The target was chaperone modulatory protein CbpM from Coxiella burnetii.

Target sequence: MTKQIIKGIIIERSSPLKIDELSQAVHLRREIIIEMVEHRLIEPEGSSPTSWKFDNVCLKRAKIAASFYRDLEINMPGIAIALDLLDKIEHLEQRLRTLERFENQE

Starting nanobody, numbered sequentially along the chain: QVQLQESGGGLVQPGGSLRLSCAASGFTSGEPLMSWVRQAPGEGREWVSFIAVRIGLAYYADSVKGRFTIARDNVKNTLYLLMDSLKSDDTAVYYCAKIELISDSSVRFYWGQGTQVTVSS

Here is the predicted structure of the unmutated complex.
């Protein structure tokens, strides 16, 4: 079927998700999302599961955490370590790329 | 494609040592996170160790810290798990895993068929 674009601008906005929306987005039960918050894998705004708001950073982390949970099947403390290591790898790799550009300029 | 082949498992007495090997082949981009994971009969998988080779970070589960060492030979593209002071609780199938961060919101996992380690008197 044909998708019709009337305006020449496609605007994509990310709004915070409630827990059920996040659960659907990562294909995990609500109880697993609560467990992720309890283990601080993701940190939403709000004081309770019904009031939690998950921003785009939370969504991205939850997608990766869900992959570890579903596919590697390790416990939440192990997933927390994995997420921290992946963050460190990305951070250090960005720093190395910046240093390489500086050395190769001129 | 990425392929992983574990070897080096076997039967060993408590207090003994083993060296597991994971030969990696295939093509991939980026810096992967490498891991050893184990699964005892009738149980879920337990994370054993992670390593990011190029940045020199290694991390161990508390249950193996001080007894196990993860290492990589970049020339042979081989990951090792050096296991010392083995206990009966270490009996499991050991899997080598490769974790690739594909984007800021997705990862891909590769692992092999595993190698059996049995610690028995």
């Amino acid at each position: 079927m044909t998708k019709q674009i009337i305006k020449g601008i496609i605007i994509e906005r990310s709004s915070p998700l409630k827990i059920d929306e996040l659960s659907q987005a990562v294909h995990l039960r609500r109880e697993i999302i609560i467990e992720m918050v309890e283990h601080r894998l993701i940190e939403p705004e709000g004081s309770s599961p019904t009031s939690w708001k998950f921003d785009n950073v939370c969504l991205k982390r939850a997608k990766i955490a869900a992959s570890f949970y579903r596919d590697l099947e390790i416990n939440m403390p192990g997933i927390a370590i994995a997420l921290d290591l992946l963050d460190k790898i990305e951070h250090l790799e960005q720093r190395l790329r910046t240093l390489e550009r500086f050395e190769n300029q001129e | 494609q990425v392929q992983l082949q574990e070897s080096g498992g076997g039967l060993v007495q408590p207090g003994g040592s083993l060296r597991l090997s994971c030969a990696a082949s295939g093509f991939t981009s980026g810096e992967p996170l490498m891991s050893w994971v184990r699964q005892a009969p009738g149980e879920g998988r337990e994370w054993v160790s992670f390593i990011a080779v190029r940045i020199g970070l290694a991390y161990y589960a508390d249950s193996v810290k001080g007894r196990f060492t993860i290492a990589r030979d970049n020339v042979k593209n081989t990951l090792y798990l050096l296991m010392d002071s083995l206990k009966s609780d270490d009996t499991a199938v050991y899997y080598c895993a490769k974790i690739e961060l594909i984007s800021d919101s997705s990862v891909r996992f590769y692992w092999g068929q595993g190698t059996q380690v049995t610690v028995s008197s």

All structures and outcomes below were computed, and none was measured in an experiment.

## Variant 1: F109V

F109V shortened a CDR3 side chain that lay against target S67, F68, D71 and L72. In predicted binding, the variant underperformed the running best, at this point the starting design. Valine reached only D71 and L72, suggesting that it was too small to cover the helical surface spanned by the phenyl ring.

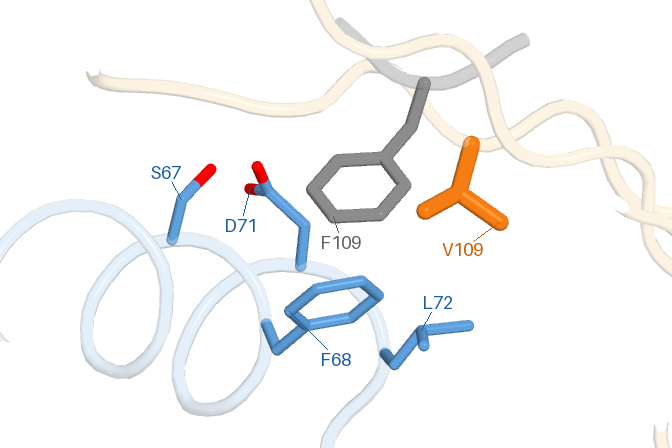
F109V beside target S67, F68, D71 and L72, with the old side chain gray, the new one orange and target residues blue. Here and below, any dashes link polar atoms that lie close in one sampled model; the description keeps to bonds found in a majority of the models.

## Variant 2: I55P/I99L/L101R

Before I55P/I99L/L101R, binder I55 in CDR2 contacted target I89 and L92, while in CDR3, I99 met target F68 and L101 grazed target I64. As modelled, this variant may well have bound less tightly than the running best. L99 retained F68 and R101 formed salt bridges with target D87 and E90, but P55 had no stable partner. Proline's backbone constraint may have outweighed the new charge pairs, although the mutations were not separated.

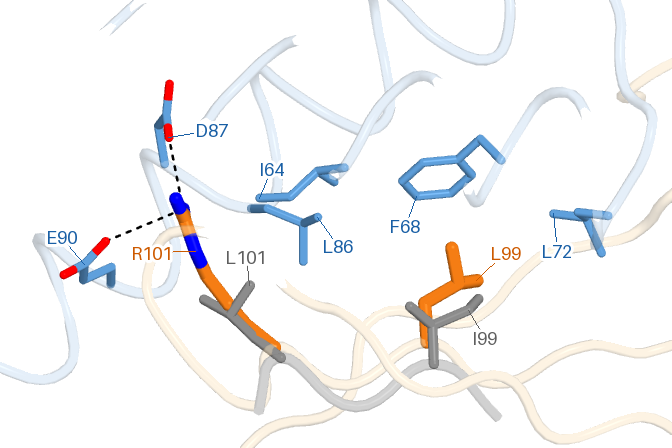
L101R and I99L with target I64, F68, D87 and E90.

## Variant 3: D104T/F109Y

D104T/F109Y altered the binder's salt bridge to target K60 and its ring on target S67, F68, D71 and L72. Per the model, the pair probably lowered affinity. Y109 gained hydrogen bonds to S67 and the F68 backbone, whereas T104 only brushed target K60 and I64. Losing the charge pair or stripping water from the tyrosine hydroxyl could have cost more than those bonds returned.

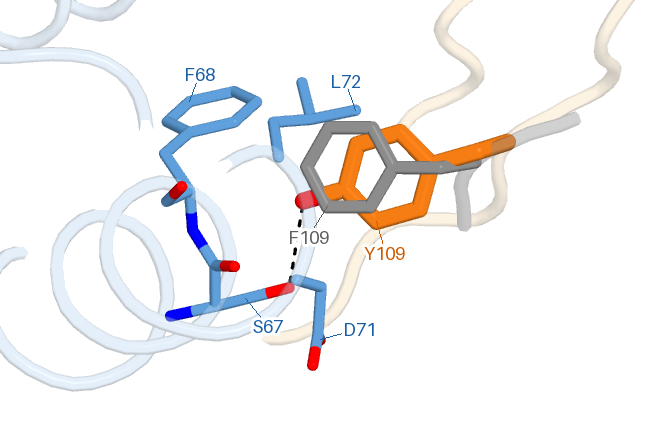
F109Y with target S67, F68, D71 and L72.

## Variant 4: D104Q/V107W/F109H

D104Q/V107W/F109H changed the same two CDR3 positions along with V107, which rested on target I64 and F68. The combination seemed highly unfavorable to predicted binding. The nanobody could not be placed reliably, so no contacts were available to explain the result. Charge loss, added bulk and a more polar ring were all plausible contributors.

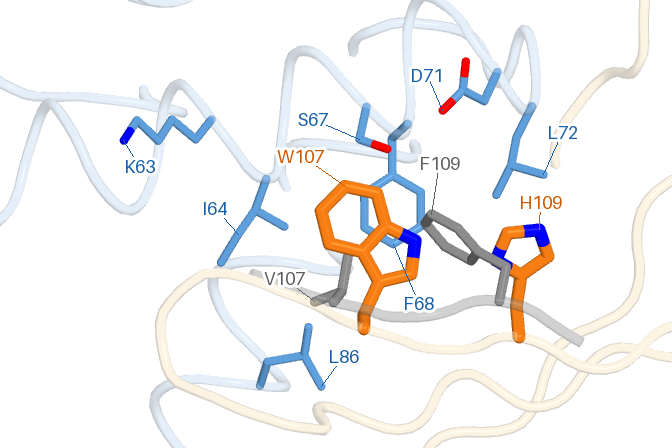
V107W and F109H with target I64, S67, F68, D71 and L72.

## Variant 5: I55K

I55K put a charge where the binder's isoleucine had touched target I89 and L92. Judged against the running best, the variant's modelled hold was looser. Lysine kept L92 but lost I89. Its aliphatic stem could still pack, but its charged tip probably suited this nonpolar patch poorly.

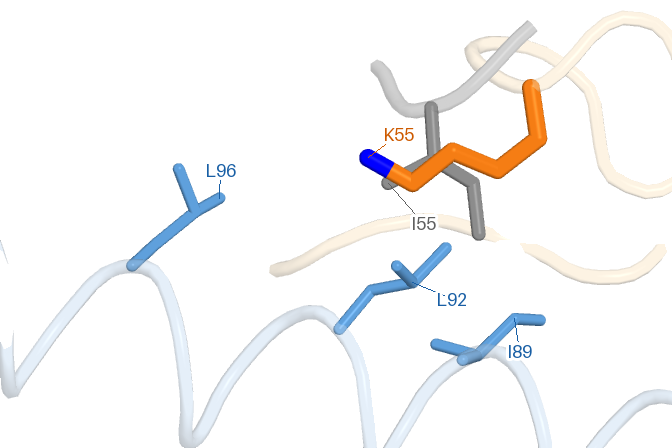
I55K with target I89, L92 and L96.

## Variant 6: I55V/L101F

I55V/L101F trimmed the binder residue on target I89 and L92 and enlarged the one grazing target I64. Computed binding fell short of the running best. V55 retained only L92, and F101 reached target F68 and L86. Binder L33 lost target L85 and L86, and binder A52 lost I89, suggesting that new packing came at the expense of old.

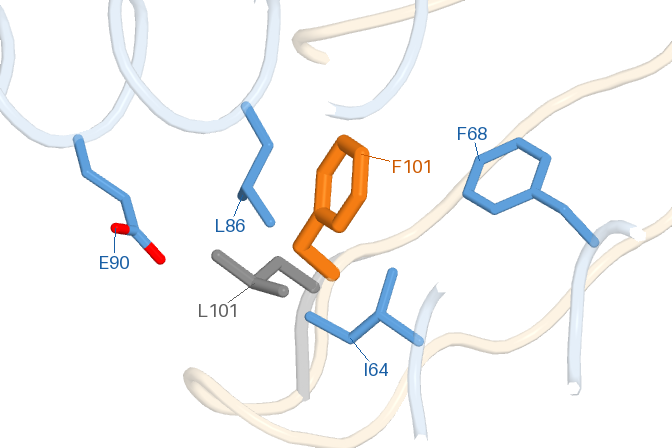
L101F with target I64, F68, L86 and E90.

## Variant 7: E31L/L101F

E31L/L101F replaced two lightly engaged binder residues, E31 in CDR1 near target I89 and E93, and L101 near target I64. By prediction, the variant may well have bound more weakly than the running best. L31 found no lasting contact. F101 again met target F68 and L86 while binder L33 again lost L86, hinting that the two competed for that surface.

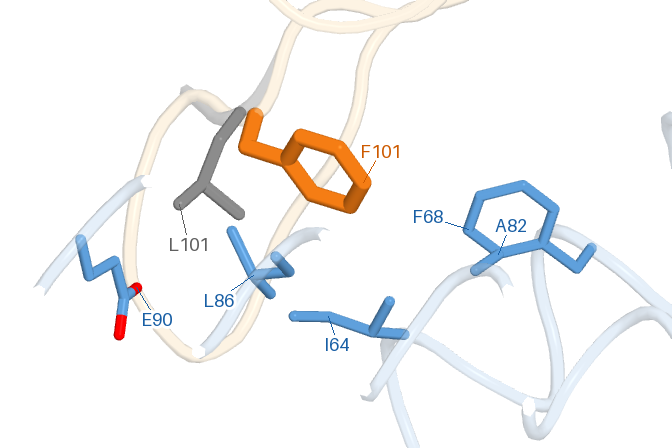
L101F with target I64, F68, A82, L86 and E90.

## Variant 8: S105M

S105M lengthened a CDR3 residue lying against target K60 and K63. According to the model, it probably reduced affinity. Methionine touched the same lysines and some packing appeared elsewhere, so the contacts did not explain the decline. A small polar side chain may simply have suited these charged surroundings better.

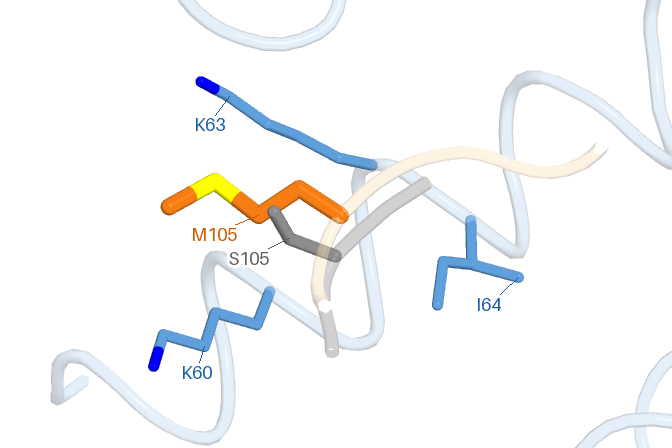
S105M with target K60, K63 and I64.

## Variant 9: E31F/L57P/D104E

Before E31F/L57P/D104E, binder E31 skimmed target I89 and E93, binder L57 skimmed target K88, and binder D104 paired with target K60. The set appeared slightly favorable to predicted binding and became the running best. E104 preserved the salt bridge, F31 lightly touched target I89 and L96, and P57 made no stable contact. Framework V37 also gained target L72. The small benefit could not be assigned to any one mutation.

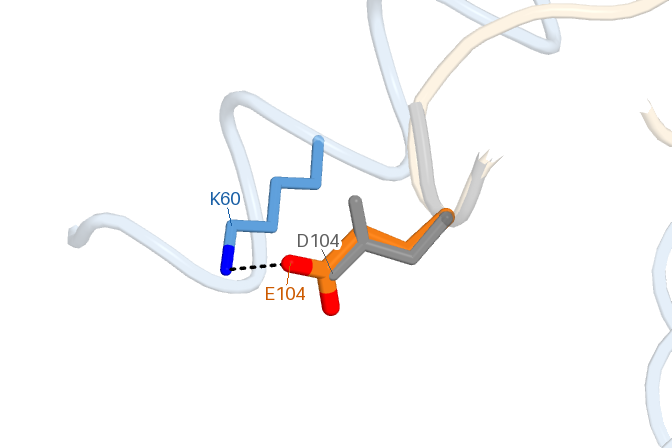
D104E with target K60.

## Variant 10: G30N/L101R

G30N/L101R changed binder G30, which lacked a consistent partner, and L101, which by then lay against target I64 and E90. The predicted hold was firmer than that of the running best, and both mutations were carried forward. N30 hydrogen-bonded to target E93 and packed against it and L96, while R101 formed a salt bridge with target D87. Both polar side chains plausibly complemented this acidic helix, though L101R had not been enough to lift variant 2.

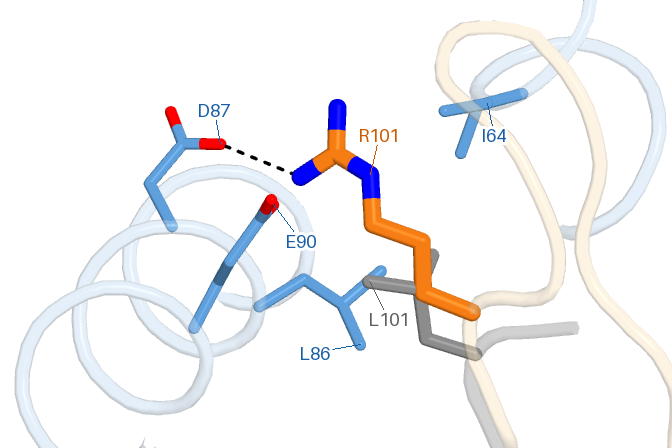
L101R with target I64, L86, D87 and E90.

## Variant 11: L33F/Y59F/F109L

L33F/Y59F/F109L altered three binder residues: L33 on target L86, Y59 on target I81 and L85, and F109 on target S67, F68, D71 and L72. Modelled binding greatly underperformed the running best. F33 spread across target L85, L86 and I89, and F59 kept its partners, but L109 lost S67 and D71. Binder S29 and N30 lost their hydrogen bonds to target E93. Extra bulk may have displaced CDR1 while leucine underfilled the phenylalanine site.

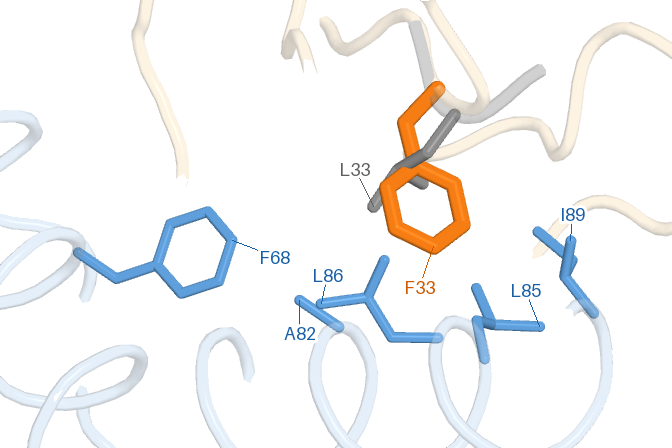
L33F with target F68, A82, L85, L86 and I89.

## Variant 12: F31V/V107H

F31V/V107H replaced binder F31, by then settled on target I89, L92, E93 and L96, and V107, in marginal contact with target I64, S67 and L86. In the prediction, this variant may well have bound less tightly than the running best. H107 met target F68 and L86, V31 disengaged, and the nanobody shifted, losing CDR1 hydrogen bonds to E93. Either mutation could have driven the movement.

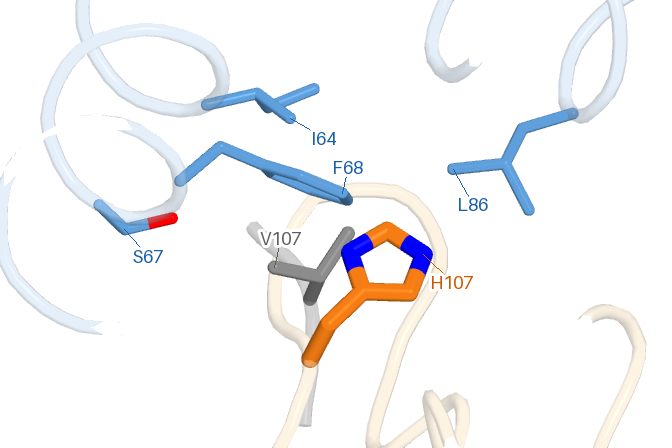
V107H with target I64, S67, F68 and L86.

## Variant 13: A97V

A97V enlarged a residue at the base of CDR3 that had no persistent target contact. Per the model, it probably boosted affinity, and it joined the running best. Valine reached target L72, although binder F50 lost target L85. The two added methyl groups likely filled space beside a leucine already contacted by binder V37 and F109.

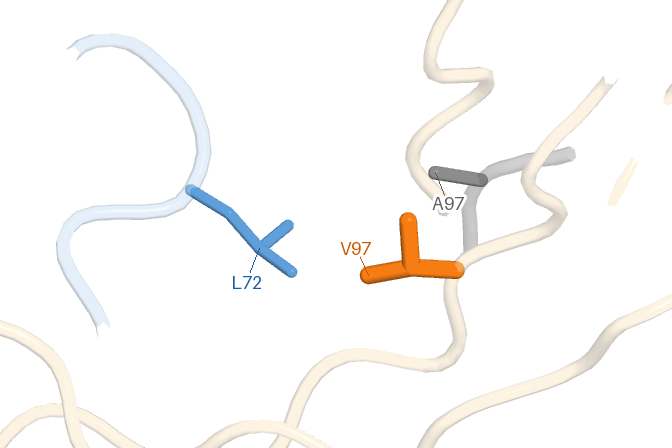
A97V with target L72.

## Variant 14: N30V/I55W

N30V/I55W changed binder N30, then resting on target L96, and I55, on target I89 and L92. The pair seemed inconsequential for predicted binding and was not retained. V30 kept L96, W55 had no stable contact, and binder F50 traded target G78 for F68. Unless the effects offset each other, neither the asparagine amide nor the packing at position 55 appeared essential.

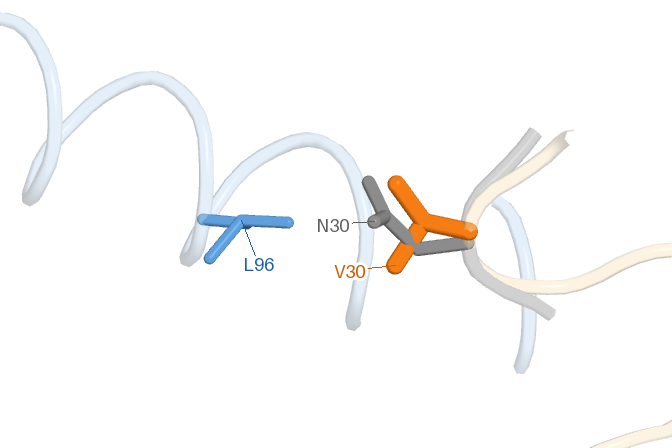
N30V with target L96.

## Variant 15: F31Q

F31Q removed the binder ring covering target I89, L92, E93 and L96. The computed hold was neither clearly firmer nor looser, and the running best kept F31. Glutamine only grazed I89 and E93, but binder L33 and F50 gained target A82 and L85, respectively, and binder Y59 hydrogen-bonded to target K88. These adjustments may have compensated for the ring.

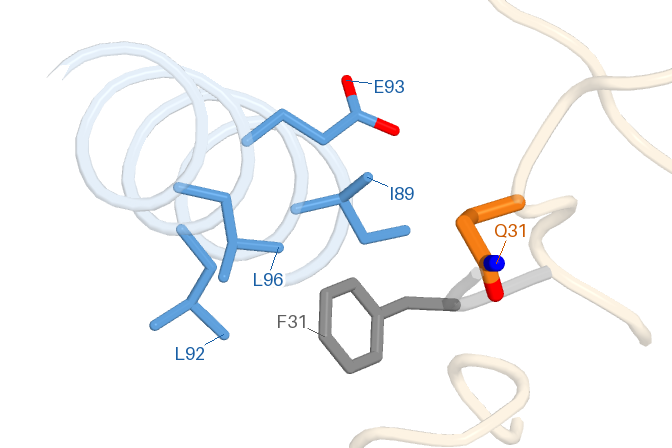
F31Q with target I89, L92, E93 and L96.

## Variant 16: N30G/I55L/R101L

N30G/I55L/R101L altered the binder's contacts with target L96, with I89 and L92, and with D87, respectively. Predicted binding trailed the running best. G30 merely brushed target E93, L55 kept only L92, and L101 returned to target I64 without a salt bridge. The decline was consistent with undoing variant 10, though I55L may have contributed.

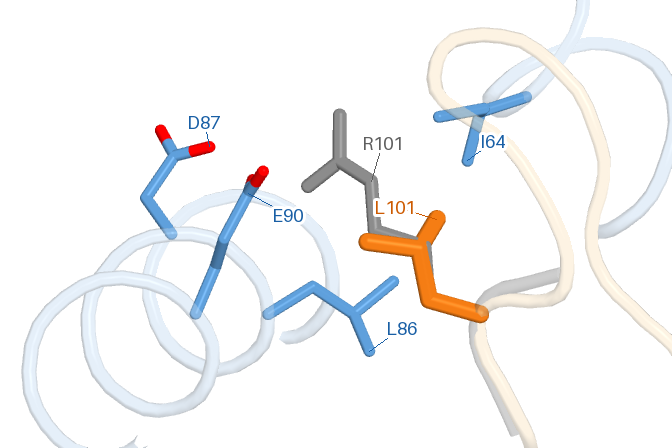
R101L with target I64, L86, D87 and E90.

## Variant 17: F31D/A52P/V97A

Before F31D/A52P/V97A, binder F31 covered target I89, L92, E93 and L96, binder A52 touched I89, and binder V97 met target L72. As modelled, the variant may well have bound far less tightly than the running best. P52 kept I89, but D31 and A97 made only glancing contacts, and framework W47 lost target I74. Removing the helpful valine, placing an acid near E93 and constraining CDR2 could all have contributed.

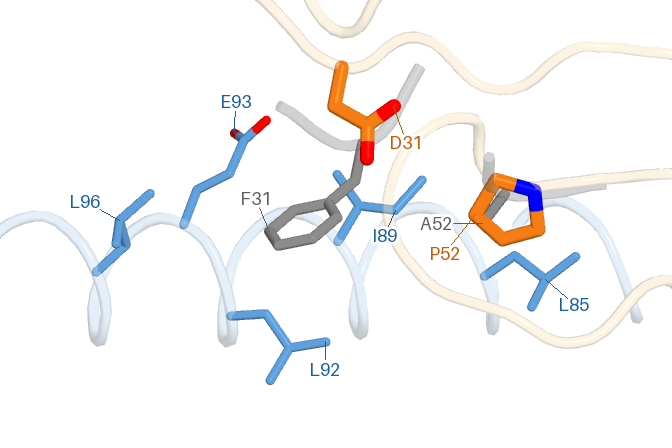
F31D and A52P with target L85, I89, L92, E93 and L96.

## Variant 18: N30G/F31E

N30G/F31E restored the starting CDR1, replacing N30 on target L96 and F31 on target I89, L92, E93 and L96. The model indicated that affinity probably fell. G30 only skimmed E93, while E31 packed against I89 and E93 and made a backbone hydrogen bond to the latter. This brought two negative charges close together, and their repulsion may have compounded the loss of L96 packing.

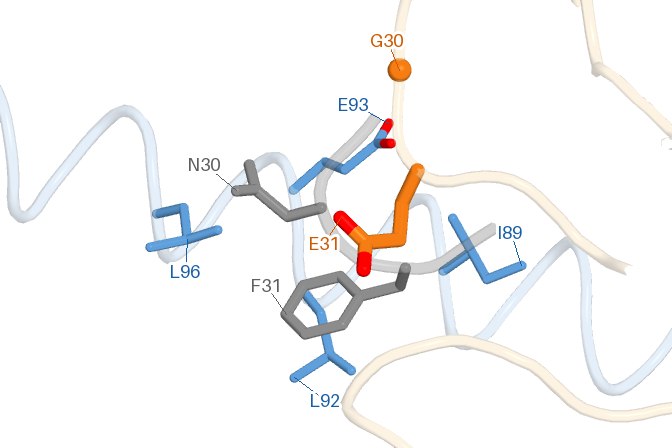
F31E and N30G with target I89, L92, E93 and L96.

## Variant 19: L33K/F50Q

L33K/F50Q introduced polar groups at binder L33, which contacted target L85 and L86, and F50, which covered target I74, G78, I81 and A82. Placed in the running best, the pair seemed strongly unfavorable to predicted binding. No reliable arrangement of the complex emerged. A charge and an amide were probably costly to bury against this nonpolar center.

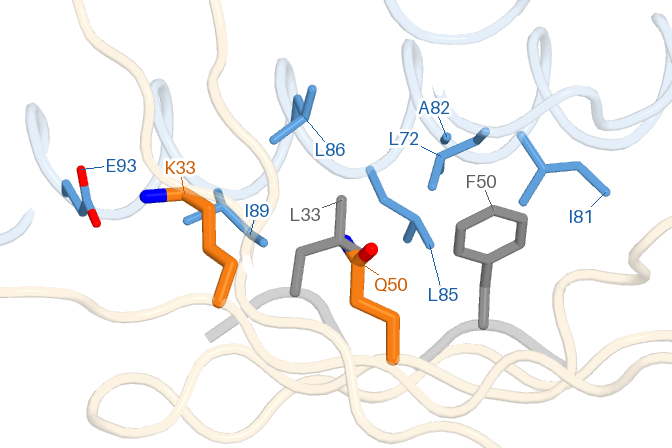
F50Q and L33K with target I81, A82, L85 and L86.

## Final design and target preferences

The overall best was variant 13, carrying G30N/E31F/L57P/A97V/L101R/D104E. Its predicted binding was far better than that of the starting design, and its interface was modelled with confidence.

Final sequence: QVQLQESGGGLVQPGGSLRLSCAASGFTSNFPLMSWVRQAPGEGREWVSFIAVRIGPAYYADSVKGRFTIARDNVKNTLYLLMDSLKSDDTAVYYCVKIERISESSVRFYWGQGTQVTVSS

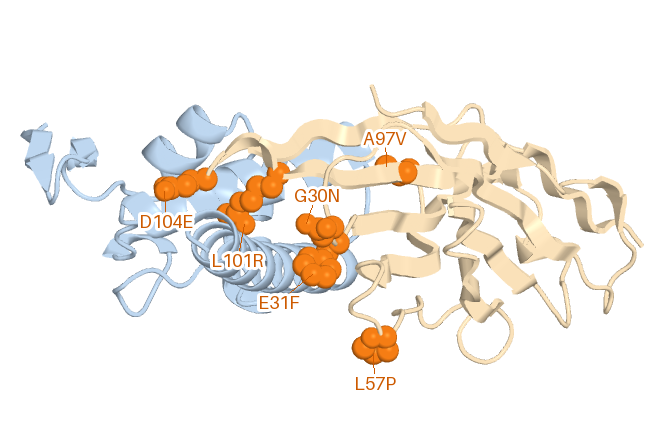
The final complex, with the target pale blue, the binder pale orange and side chains that differ from the start as orange spheres.

The predictions favored a hydrophobic center, with binder L33, W47, F50 and Y59 covering target I74, G78, I81, A82, L85 and L86. Beside it, binder I99 and F109 met target F68, and binder V37, V97, F109 and W111 surrounded target L72. Valine at 97 was the only gain isolated by a single mutation. Every variant that replaced phenylalanine at 109 fared worse, although only valine was tested there alone.

At the edges, the favored designs paired an acid at binder 104 with target K60 and arginine at 101 with target D87, kept serine at 105, and reached target L96 with a side chain at 30. Binder position 31 accepted phenylalanine or glutamine, and 55 kept isoleucine, with tryptophan tolerated alongside N30V.

The predictions argued directly against lysine at binder 55, methionine at 105 and valine at 109. Less certainly, because the mutations came in combinations, they also disfavored an acid at 31 near target E93, proline at 52 or 55, a neutral residue at 104, bulky rings at 33, 101 or 107, and polar side chains at the central positions 33 and 50.